Interviewer: The target is a DinB family protein from a Chloroflexota bacterium, possibly just one domain of it: MADTNLAAALAKFTDRVLRWTAQSMEDLSQDEVHFRTYDGQNCIGFEAWHIARTADNLIHFAFEREQPIWMSRNLFEEWGLPKVDQGTGTSYDEVSSWVFPDGATIAGYLNDVADVIVPRIADMTPEYLDSITRIVPQGELPKWEIIGQVIINHSNNHLGQINVGRSMQGKEGLGF

The starting design is a 79-residue minibinder: SESELEAFEKMEDLFRGIQRFVERAVRNFLEDNPDEDDEDLQEFVKKLFRAQDKLYDAFEEIFEEFMREEDDDDDDDDQ

The predicted pose of the binder on its target:
Amino acid sequence: MADTNLAAALAKFTDRVLRWTAQSMEDLSQDEVHFRTYDGQNCIGFEAWHIARTADNLIHFAFEREQPIWMSRNLFEEWGLPKVDQGTGTSYDEVSSWVFPDGATIAGYLNDVADVIVPRIADMTPEYLDSITRIVPQGELPKWEIIGQVIINHSNNHLGQINVGRSMQGKEGLGF
Amino acid sequence: SESELEAFEKMEDLFRGIQRFVERAVRNFLEDNPDEDDEDLQEFVKKLFRAQDKLYDAFEEIFEEFMREEDDDDDDDDQ
Repeated sequence: MADTNLAAALAKFTDRVLRWTAQSMEDLSQDEVHFRTYDGQNCIGFEAWHIARTADNLIHFAFEREQPIWMSRNLFEEWGLPKVDQGTGTSYDEVSSWVFPDGATIAGYLNDVADVIVPRIADMTPEYLDSITRIVPQGELPKWEIIGQVIINHSNNHLGQINVGRSMQGKEGLGF
Repeated sequence: SESELEAFEKMEDLFRGIQRFVERAVRNFLEDNPDEDDEDLQEFVKKLFRAQDKLYDAFEEIFEEFMREEDDDDDDDDQ
């Protein structure tokens, strides 16, 4: 049996999706992060923030009842955005009123989250990864599944939407 | 295990492939329809996002089944 660590794999792919999302934001002005691919869709700045907020909240609060970086570094106040809300299930009318900072600032949050949570994921034991966490709306799942599905797979879908919004604005692709 | 790493590598490659396809489709639409208004482009993009969401759902199911198969792989026939 090859000596592959599931924790190391989850950490690697969490790191990649967070860094790629940060890269997708770095060159965007504040106006450009508010671009919507169509009416009724959330802007691409929201999509990137949502990726970071979800990972931050799951690893810190959902898994350990720790404050996410969003709260402990007072980012909700600095950005003028909701303290608790992660964007999941929030009405379009409410989300459309939010004003995000420029892309470099959003990228900073994504990178800060990766810097903290990726080493933590890499150190998780098999027993910890098998332990159950209850999340909404998915229910009770092992932590490895939450990381794989909600952080890695789901975030890659959101990143794809960001890349479409970049292309619609004439931006270069990320080199995929 | 090494099989788990390979599964994640393949899923990431598939996601990147979908992202490249969708980006190319939007670029081709714009090149082929330089005077098209935003409404037609937005409708095209809506269709692409619906297709992408369906692929995400399928990958989610396949990933879960693959990870379950890894856990069960050694036992059933080697009694």

Where do they meet?

Designer: The binder lays two helices across a largely helical site. Its first helix runs past target Leu6, Phe13, Arg16 and Trp20, while its second follows the target stretch from Trp144 to Met168 and reaches the loop around Tyr38. Every structure and outcome here comes from computation, not from measurement.

Interviewer: Is this binder improved by F8Y with Q42E?

Designer: It appears not; predicted binding worsens. In the parent sequence, Phe8 rests against target Leu6, Leu10 and Phe13, and Gln42 touches target Tyr38 and hydrogen-bonds to the backbone of Asp39. A hydroxyl in a greasy patch or a charge beside that loop could be costly, but the variant cannot be placed reliably, so the cause stays open. Both replacements are dropped.

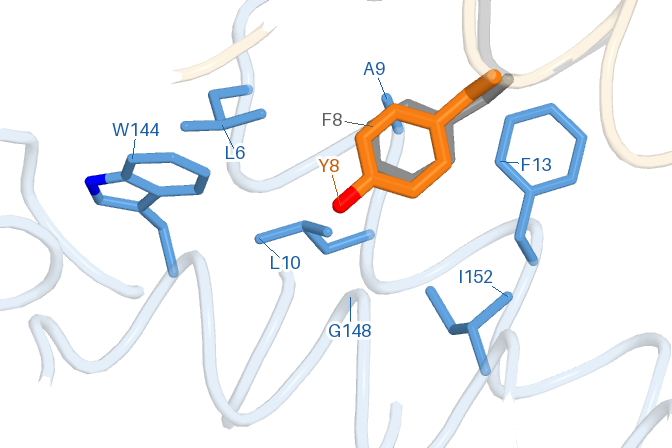
F8Y near target Leu6, Leu10 and Phe13, with the old side chain gray, the new one orange and target residues blue. Only one of the repeated predictions is pictured each time, with dashes for its possible hydrogen bonds; the description keeps to bonds found in a majority of the models.

Interviewer: Are E4L, R16L and D53N tolerated together without loss of predicted affinity?

Designer: Yes, with predicted affinity about unchanged. Leu4 touches target Leu6, as the glutamate does. Leu16 keeps the packing on target Trp20 and Phe176 while removing a positive charge near the target's own Arg16. Asn53 hydrogen-bonds to target Gln161 as well as Asn157. However, binder Gln52 and Tyr56 lose hydrogen bonds to the target backbone, perhaps offsetting any benefit. The parent sequence stays.

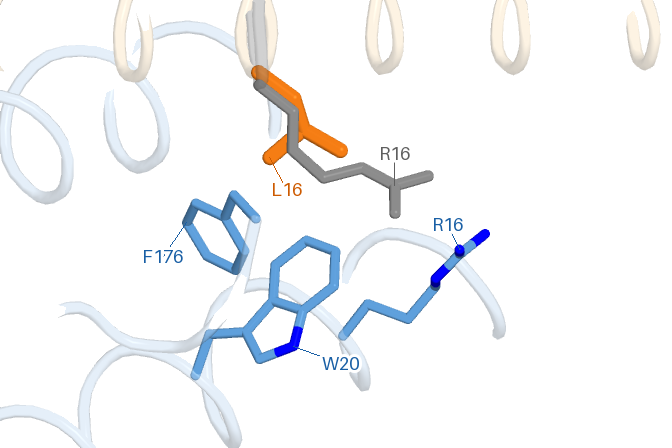
R16L beside target Arg16, Trp20 and Phe176.

Interviewer: Does E23N leave binding intact?

Designer: Yes, and it is predicted to improve it. Glu23, on the first helix, only grazes target Ser167 and Gly173, whereas Asn23 hydrogen-bonds to Ser167. The shorter, neutral amide seems a better match for that hydroxyl, though binder Tyr56 also shifts toward target Asn156. This becomes the parent sequence.

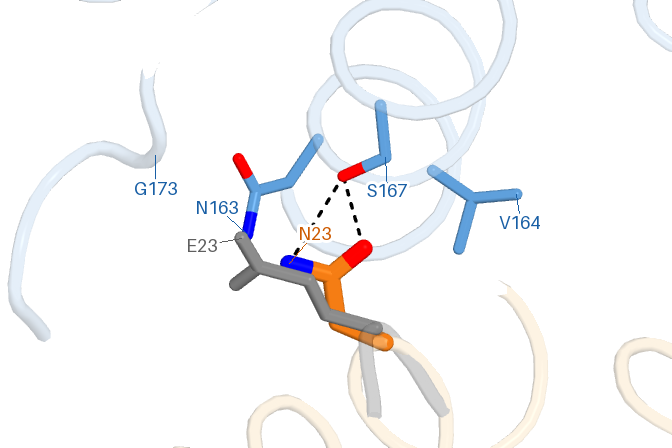
E23N with target Asn163, Val164, Ser167 and Gly173.

Interviewer: Is a design with E12R and F49L predicted to bind less well than the parent sequence?

Designer: Yes, weaker binding is predicted. Glu12 forms a salt bridge with target Arg16 and lies against Phe13 and Trp20; arginine loses these contacts and puts like charges together. On the second helix, Phe49 spans target Thr37, Tyr38, Gln161 and Val164, and the smaller leucine no longer reaches Gln161. Either could hurt, and neither is kept.

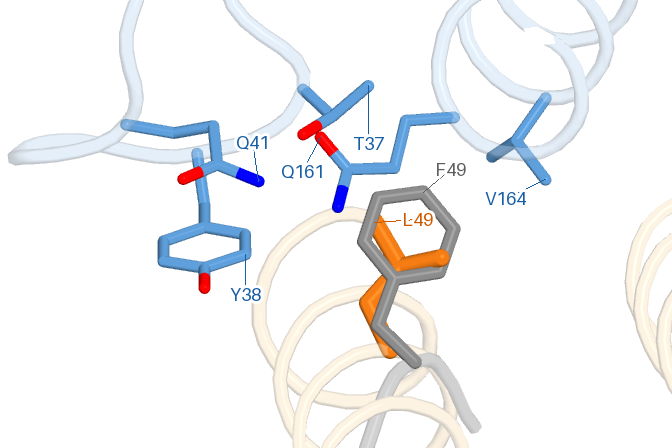
F49L among target Thr37, Tyr38, Gln161 and Val164.

Interviewer: Is the binder improved by E4L with M11Q?

Designer: It appears so in the prediction, though the contacts don't explain why. Leucine is a natural partner for target Leu6, but Glu4 already touches that residue, and neither methionine nor glutamine at binder position 11 holds a steady contact. Both replacements enter the parent sequence, with the credit unresolved.

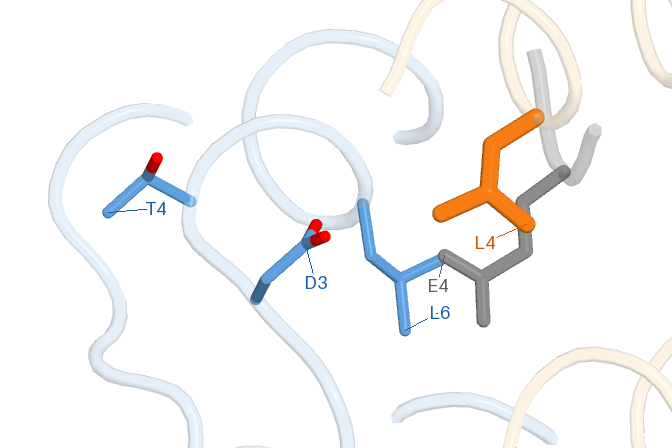
E4L next to target Asp3, Thr4 and Leu6.

Interviewer: Are E12K, D71N and D74A tolerated without loss of modelled affinity?

Designer: No, predicted affinity falls sharply, and no trustworthy binding arrangement emerges. Asp71 and Asp74, late in the second helix, have no lasting hold on the target in the parent sequence. That makes Lys12 the likeliest suspect, since it reverses the charge that pairs with target Arg16, but this design doesn't isolate it. All are discarded.

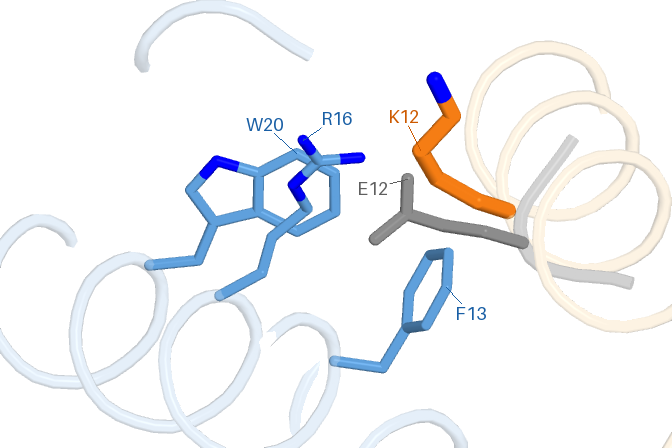
E12K near target Phe13, Arg16 and Trp20.

Interviewer: Does Y56F leave binding intact?

Designer: Yes, essentially untouched in the model. Either ring lies against target Asn156 and Asn157, which suggests that the tyrosine hydroxyl contributes little here. The parent sequence keeps Tyr56.

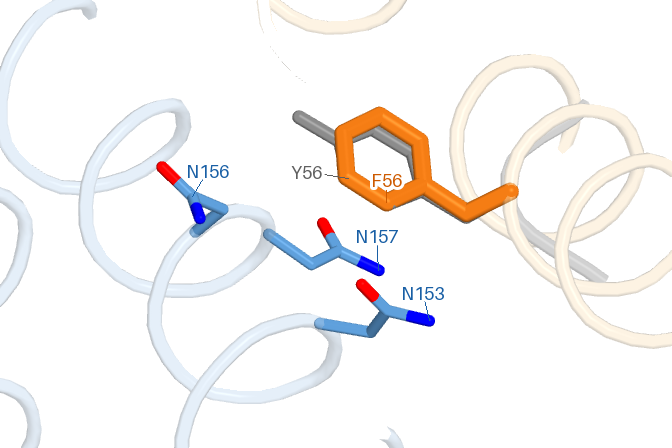
Y56F alongside target Asn153, Asn156 and Asn157.

Interviewer: Is the E12F variant expected to bind less well?

Designer: No, comparable binding is expected. The salt bridge to target Arg16 disappears, but the ring keeps contact with target Phe13 and extends to Val17, Trp20, Ile152 and Asn156. Broad packing may compensate for the lost charge pair, although a few other contacts along the first helix lapse. Glu12 stays.

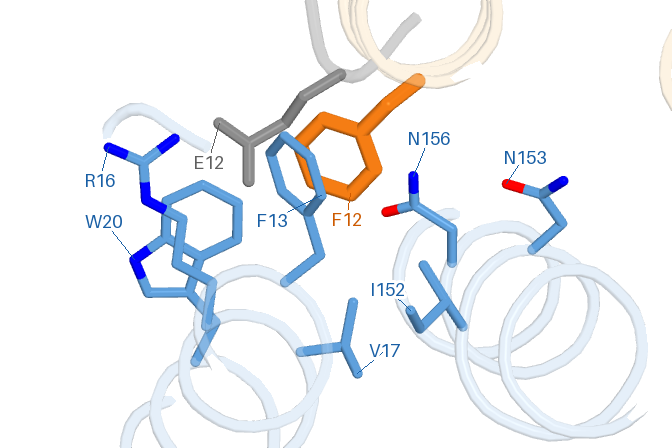
E12F amid target Phe13, Arg16, Val17, Trp20, Ile152 and Asn156.

Interviewer: Is the binder improved by E64T?

Designer: It appears not; predicted binding hardly changes. Glu64, on the second helix, hydrogen-bonds to target Gln149 but sits close to the similarly charged Glu145. Threonine only brushes both, so it plausibly gives up an attraction and a repulsion together. It is not carried forward.

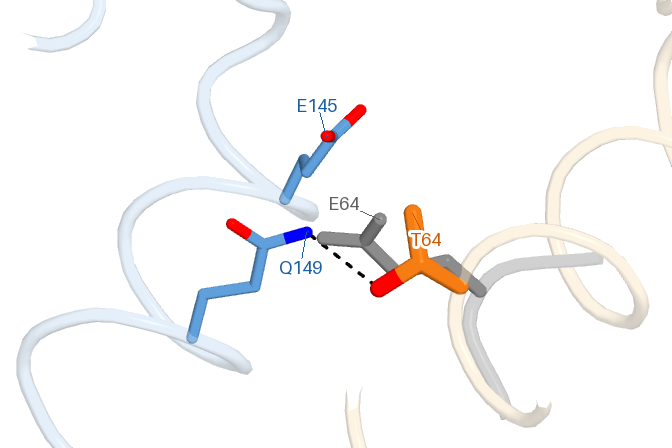
E64T opposite target Glu145 and Gln149.

Interviewer: Is L4F tolerated without loss of computed affinity?

Designer: Yes, predicted affinity holds level. Phenylalanine keeps the contact with target Leu6 and adds one with Asp3. Extra bulk so near the ends of both chains seems to buy little, and Leu4 remains.

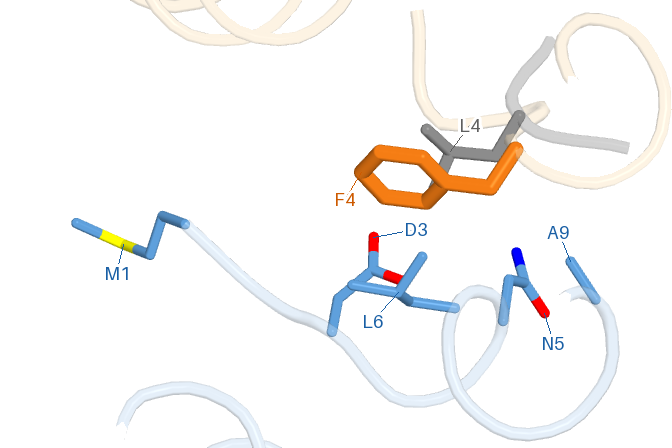
L4F by target Asp3, Asn5, Leu6 and Ala9.

Interviewer: Do F49Q and E64H leave binding intact?

Designer: No, they are predicted to impair it. Gln49 gains a hydrogen bond to target Thr37 and still touches Val164, but loses the ring's packing on Tyr38 and Gln161. His64 hydrogen-bonds to target Glu145 instead of Gln149. Binder Val26 and Arg27 also lose contact with target Val164 and Ser167. I suspect the missing ring, since the F49L design also suffers, but both carry a second replacement. The parent sequence stands.

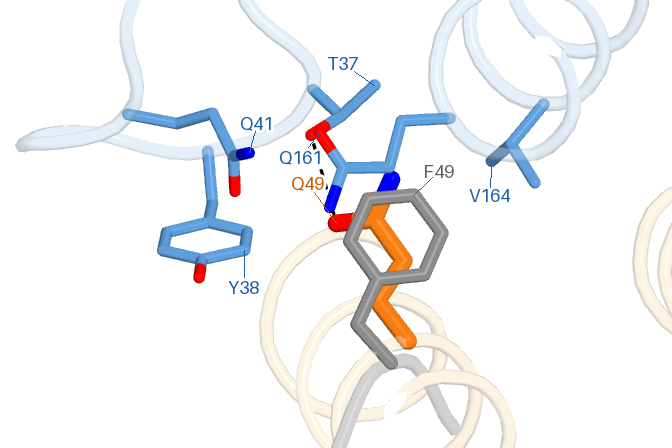
F49Q with target Thr37, Tyr38, Gln161 and Val164.

Interviewer: Is weaker binding predicted for Q19N?

Designer: No; better binding is predicted. Asn19, on the first helix, keeps the hydrogen bond to the backbone of target Asn156 and the contact with Gly160, while letting go of Phe176. Binder Gln52 and Asp53 gain hydrogen bonds to target Gln161, though some first-helix contacts fade. The shorter side chain may let the second helix settle more snugly. This is the new parent sequence.

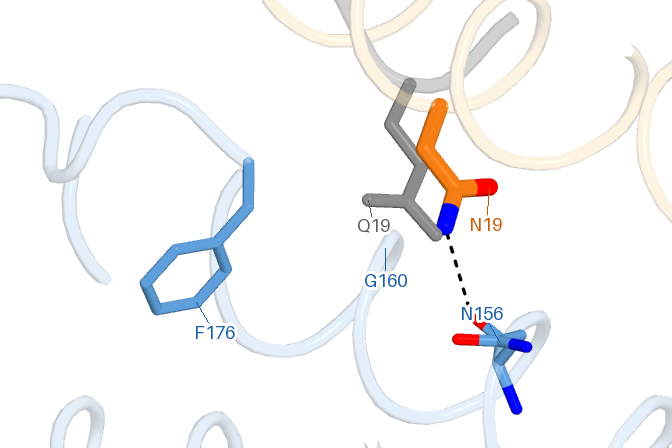
Q19N near target Asn156, Gly160 and Phe176.

Interviewer: Is the binder improved by R16Q?

Designer: It appears not; the prediction barely moves. Glutamine still leans on target Trp20, removes the like-charge pairing with target Arg16 and adds a hydrogen bond to Asn156. That looks attractive, so the contacts don't account for the flat result. The binder keeps its arginine.

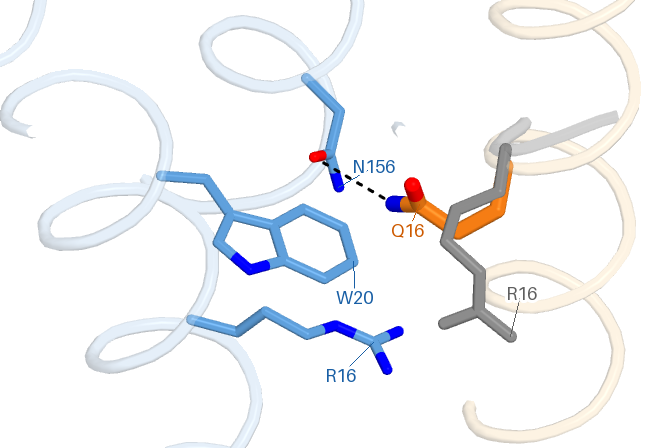
R16Q beside target Arg16, Trp20 and Asn156.

Interviewer: Are E9W, F15S and E60Q tolerated without loss of modelled affinity?

Designer: Yes, and predicted affinity even improves. Glu9 touches target Phe13, while the broader Trp9 covers Lys12 too. Ser15 trades the phenylalanine's packing on target Asn153 for a hydrogen bond to Asn156. Gln60 rests on target Gln149, which the glutamate scarcely reaches. Binder Gln11 now engages as well, touching target Asn153 and hydrogen-bonding to Gln149 and the backbone of Gly148. Removing the ring at position 15 may make room for it, but no replacement can be credited alone. All three join the parent sequence.

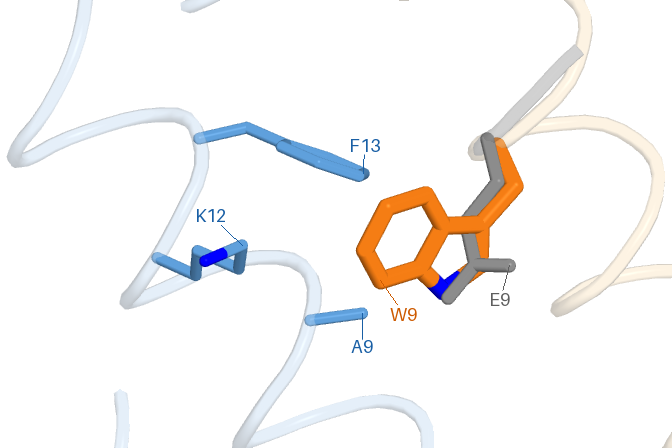
E9W against target Ala9, Lys12 and Phe13.

Interviewer: Does E12I leave binding intact?

Designer: No, modelled binding is impaired. In this parent sequence, Glu12 has both its salt bridge to target Arg16 and a hydrogen bond to Asn156. Isoleucine forfeits them and touches only target Phe13 and Ile152, while binder Leu4 and Phe8 slip off target Leu6. It probably covers too little surface to compensate as phenylalanine seems to in an earlier parent. Glu12 is retained.

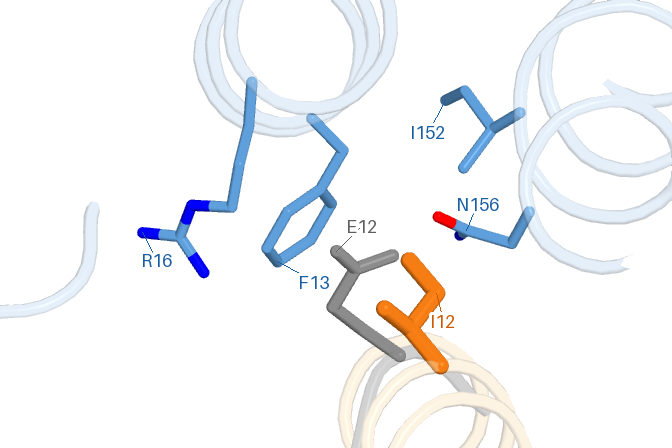
E12I among target Phe13, Arg16, Ile152 and Asn156.

Interviewer: With R16Q made on this newer parent sequence, is the design predicted to bind less well?

Designer: No, comparable binding is predicted. Glutamine again preserves the packing on target Trp20, this time without a hydrogen bond to Asn156. The nearness of the two arginines evidently costs little, and the replacement is not adopted.

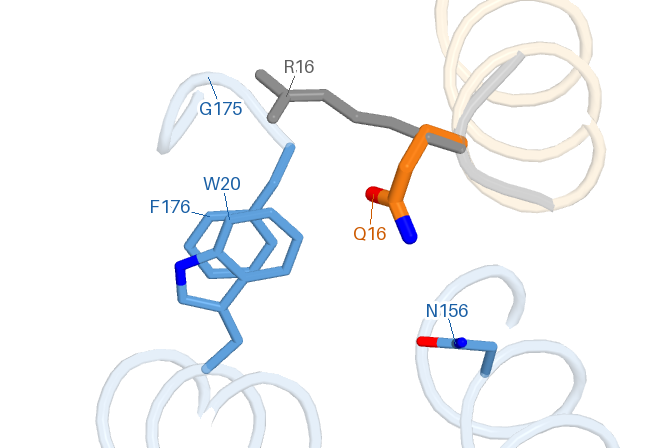
R16Q with target Trp20, Asn156, Gly175 and Phe176.

Interviewer: Is the binder improved by K46R?

Designer: It appears not; predicted binding is much the same. Both long, positive side chains lie against target Tyr38, and either seems adequate for that ring. Small packing gains by binder Val45 and Phe63 bring no clear benefit, so Lys46 stays.

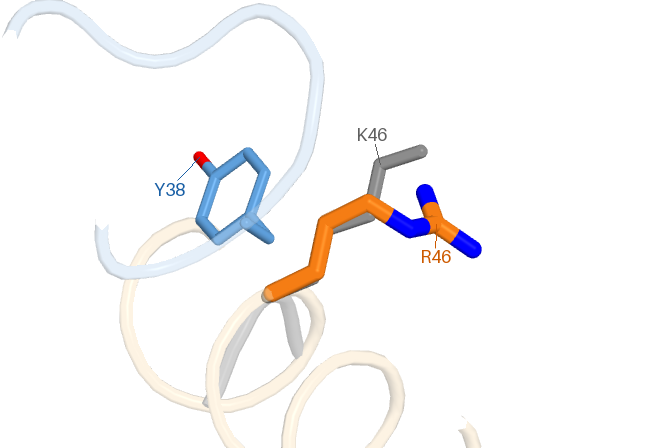
K46R against target Tyr38.

Interviewer: Which design comes out best overall?

Designer: The one carrying E4L, E9W, M11Q, F15S, Q19N, E23N and E60Q. It is predicted to bind far better than the starting design, with a confidently modelled interface: SESLLEAFWKQEDLSRGINRFVNRAVRNFLEDNPDEDDEDLQEFVKKLFRAQDKLYDAFQEIFEEFMREEDDDDDDDDQ

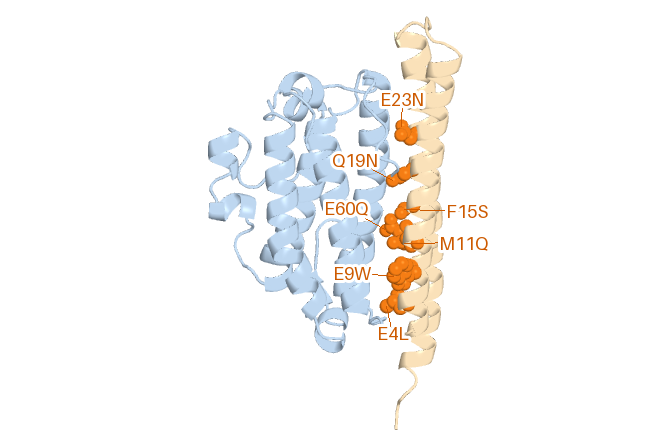
The final complex, with the target pale blue, the binder pale orange and side chains that differ from the start as orange spheres.

Interviewer: What does this target want from a binder?

Designer: The predictions favor nonpolar packing on either side of a polar middle. On one side, binder Leu4, Phe8 and Trp9 cover the area around target Leu6, Leu10, Phe13 and Trp144. On the other, binder Val26, Leu41, Val45 and Phe49 meet target Tyr38, Val164 and Met168, with an aromatic ring apparently preferred at position 49.

Between them, the predictions favor hydrogen-bonding side chains of suitable length. The clearest cases are binder Asn19, at the backbone of target Asn156, and Asn23, at target Ser167, since each helps on its own. Binder Gln11, Ser15, Gln52 and Asp53 extend that network to target Gln149, Asn156, Asn157 and Gln161, beside a ring at position 56 that can be tyrosine or phenylalanine. Binder position 12 suits glutamate, facing target Arg16, though phenylalanine can stand in.

The predictions argue against isoleucine at position 12 and against F8Y combined with Q42E. Less certainly, because other replacements accompany them, they disfavor a positive charge at position 12 and a smaller side chain at 49. Simply removing like-charge pairings at binder positions 16 or 64 brings no predicted gain.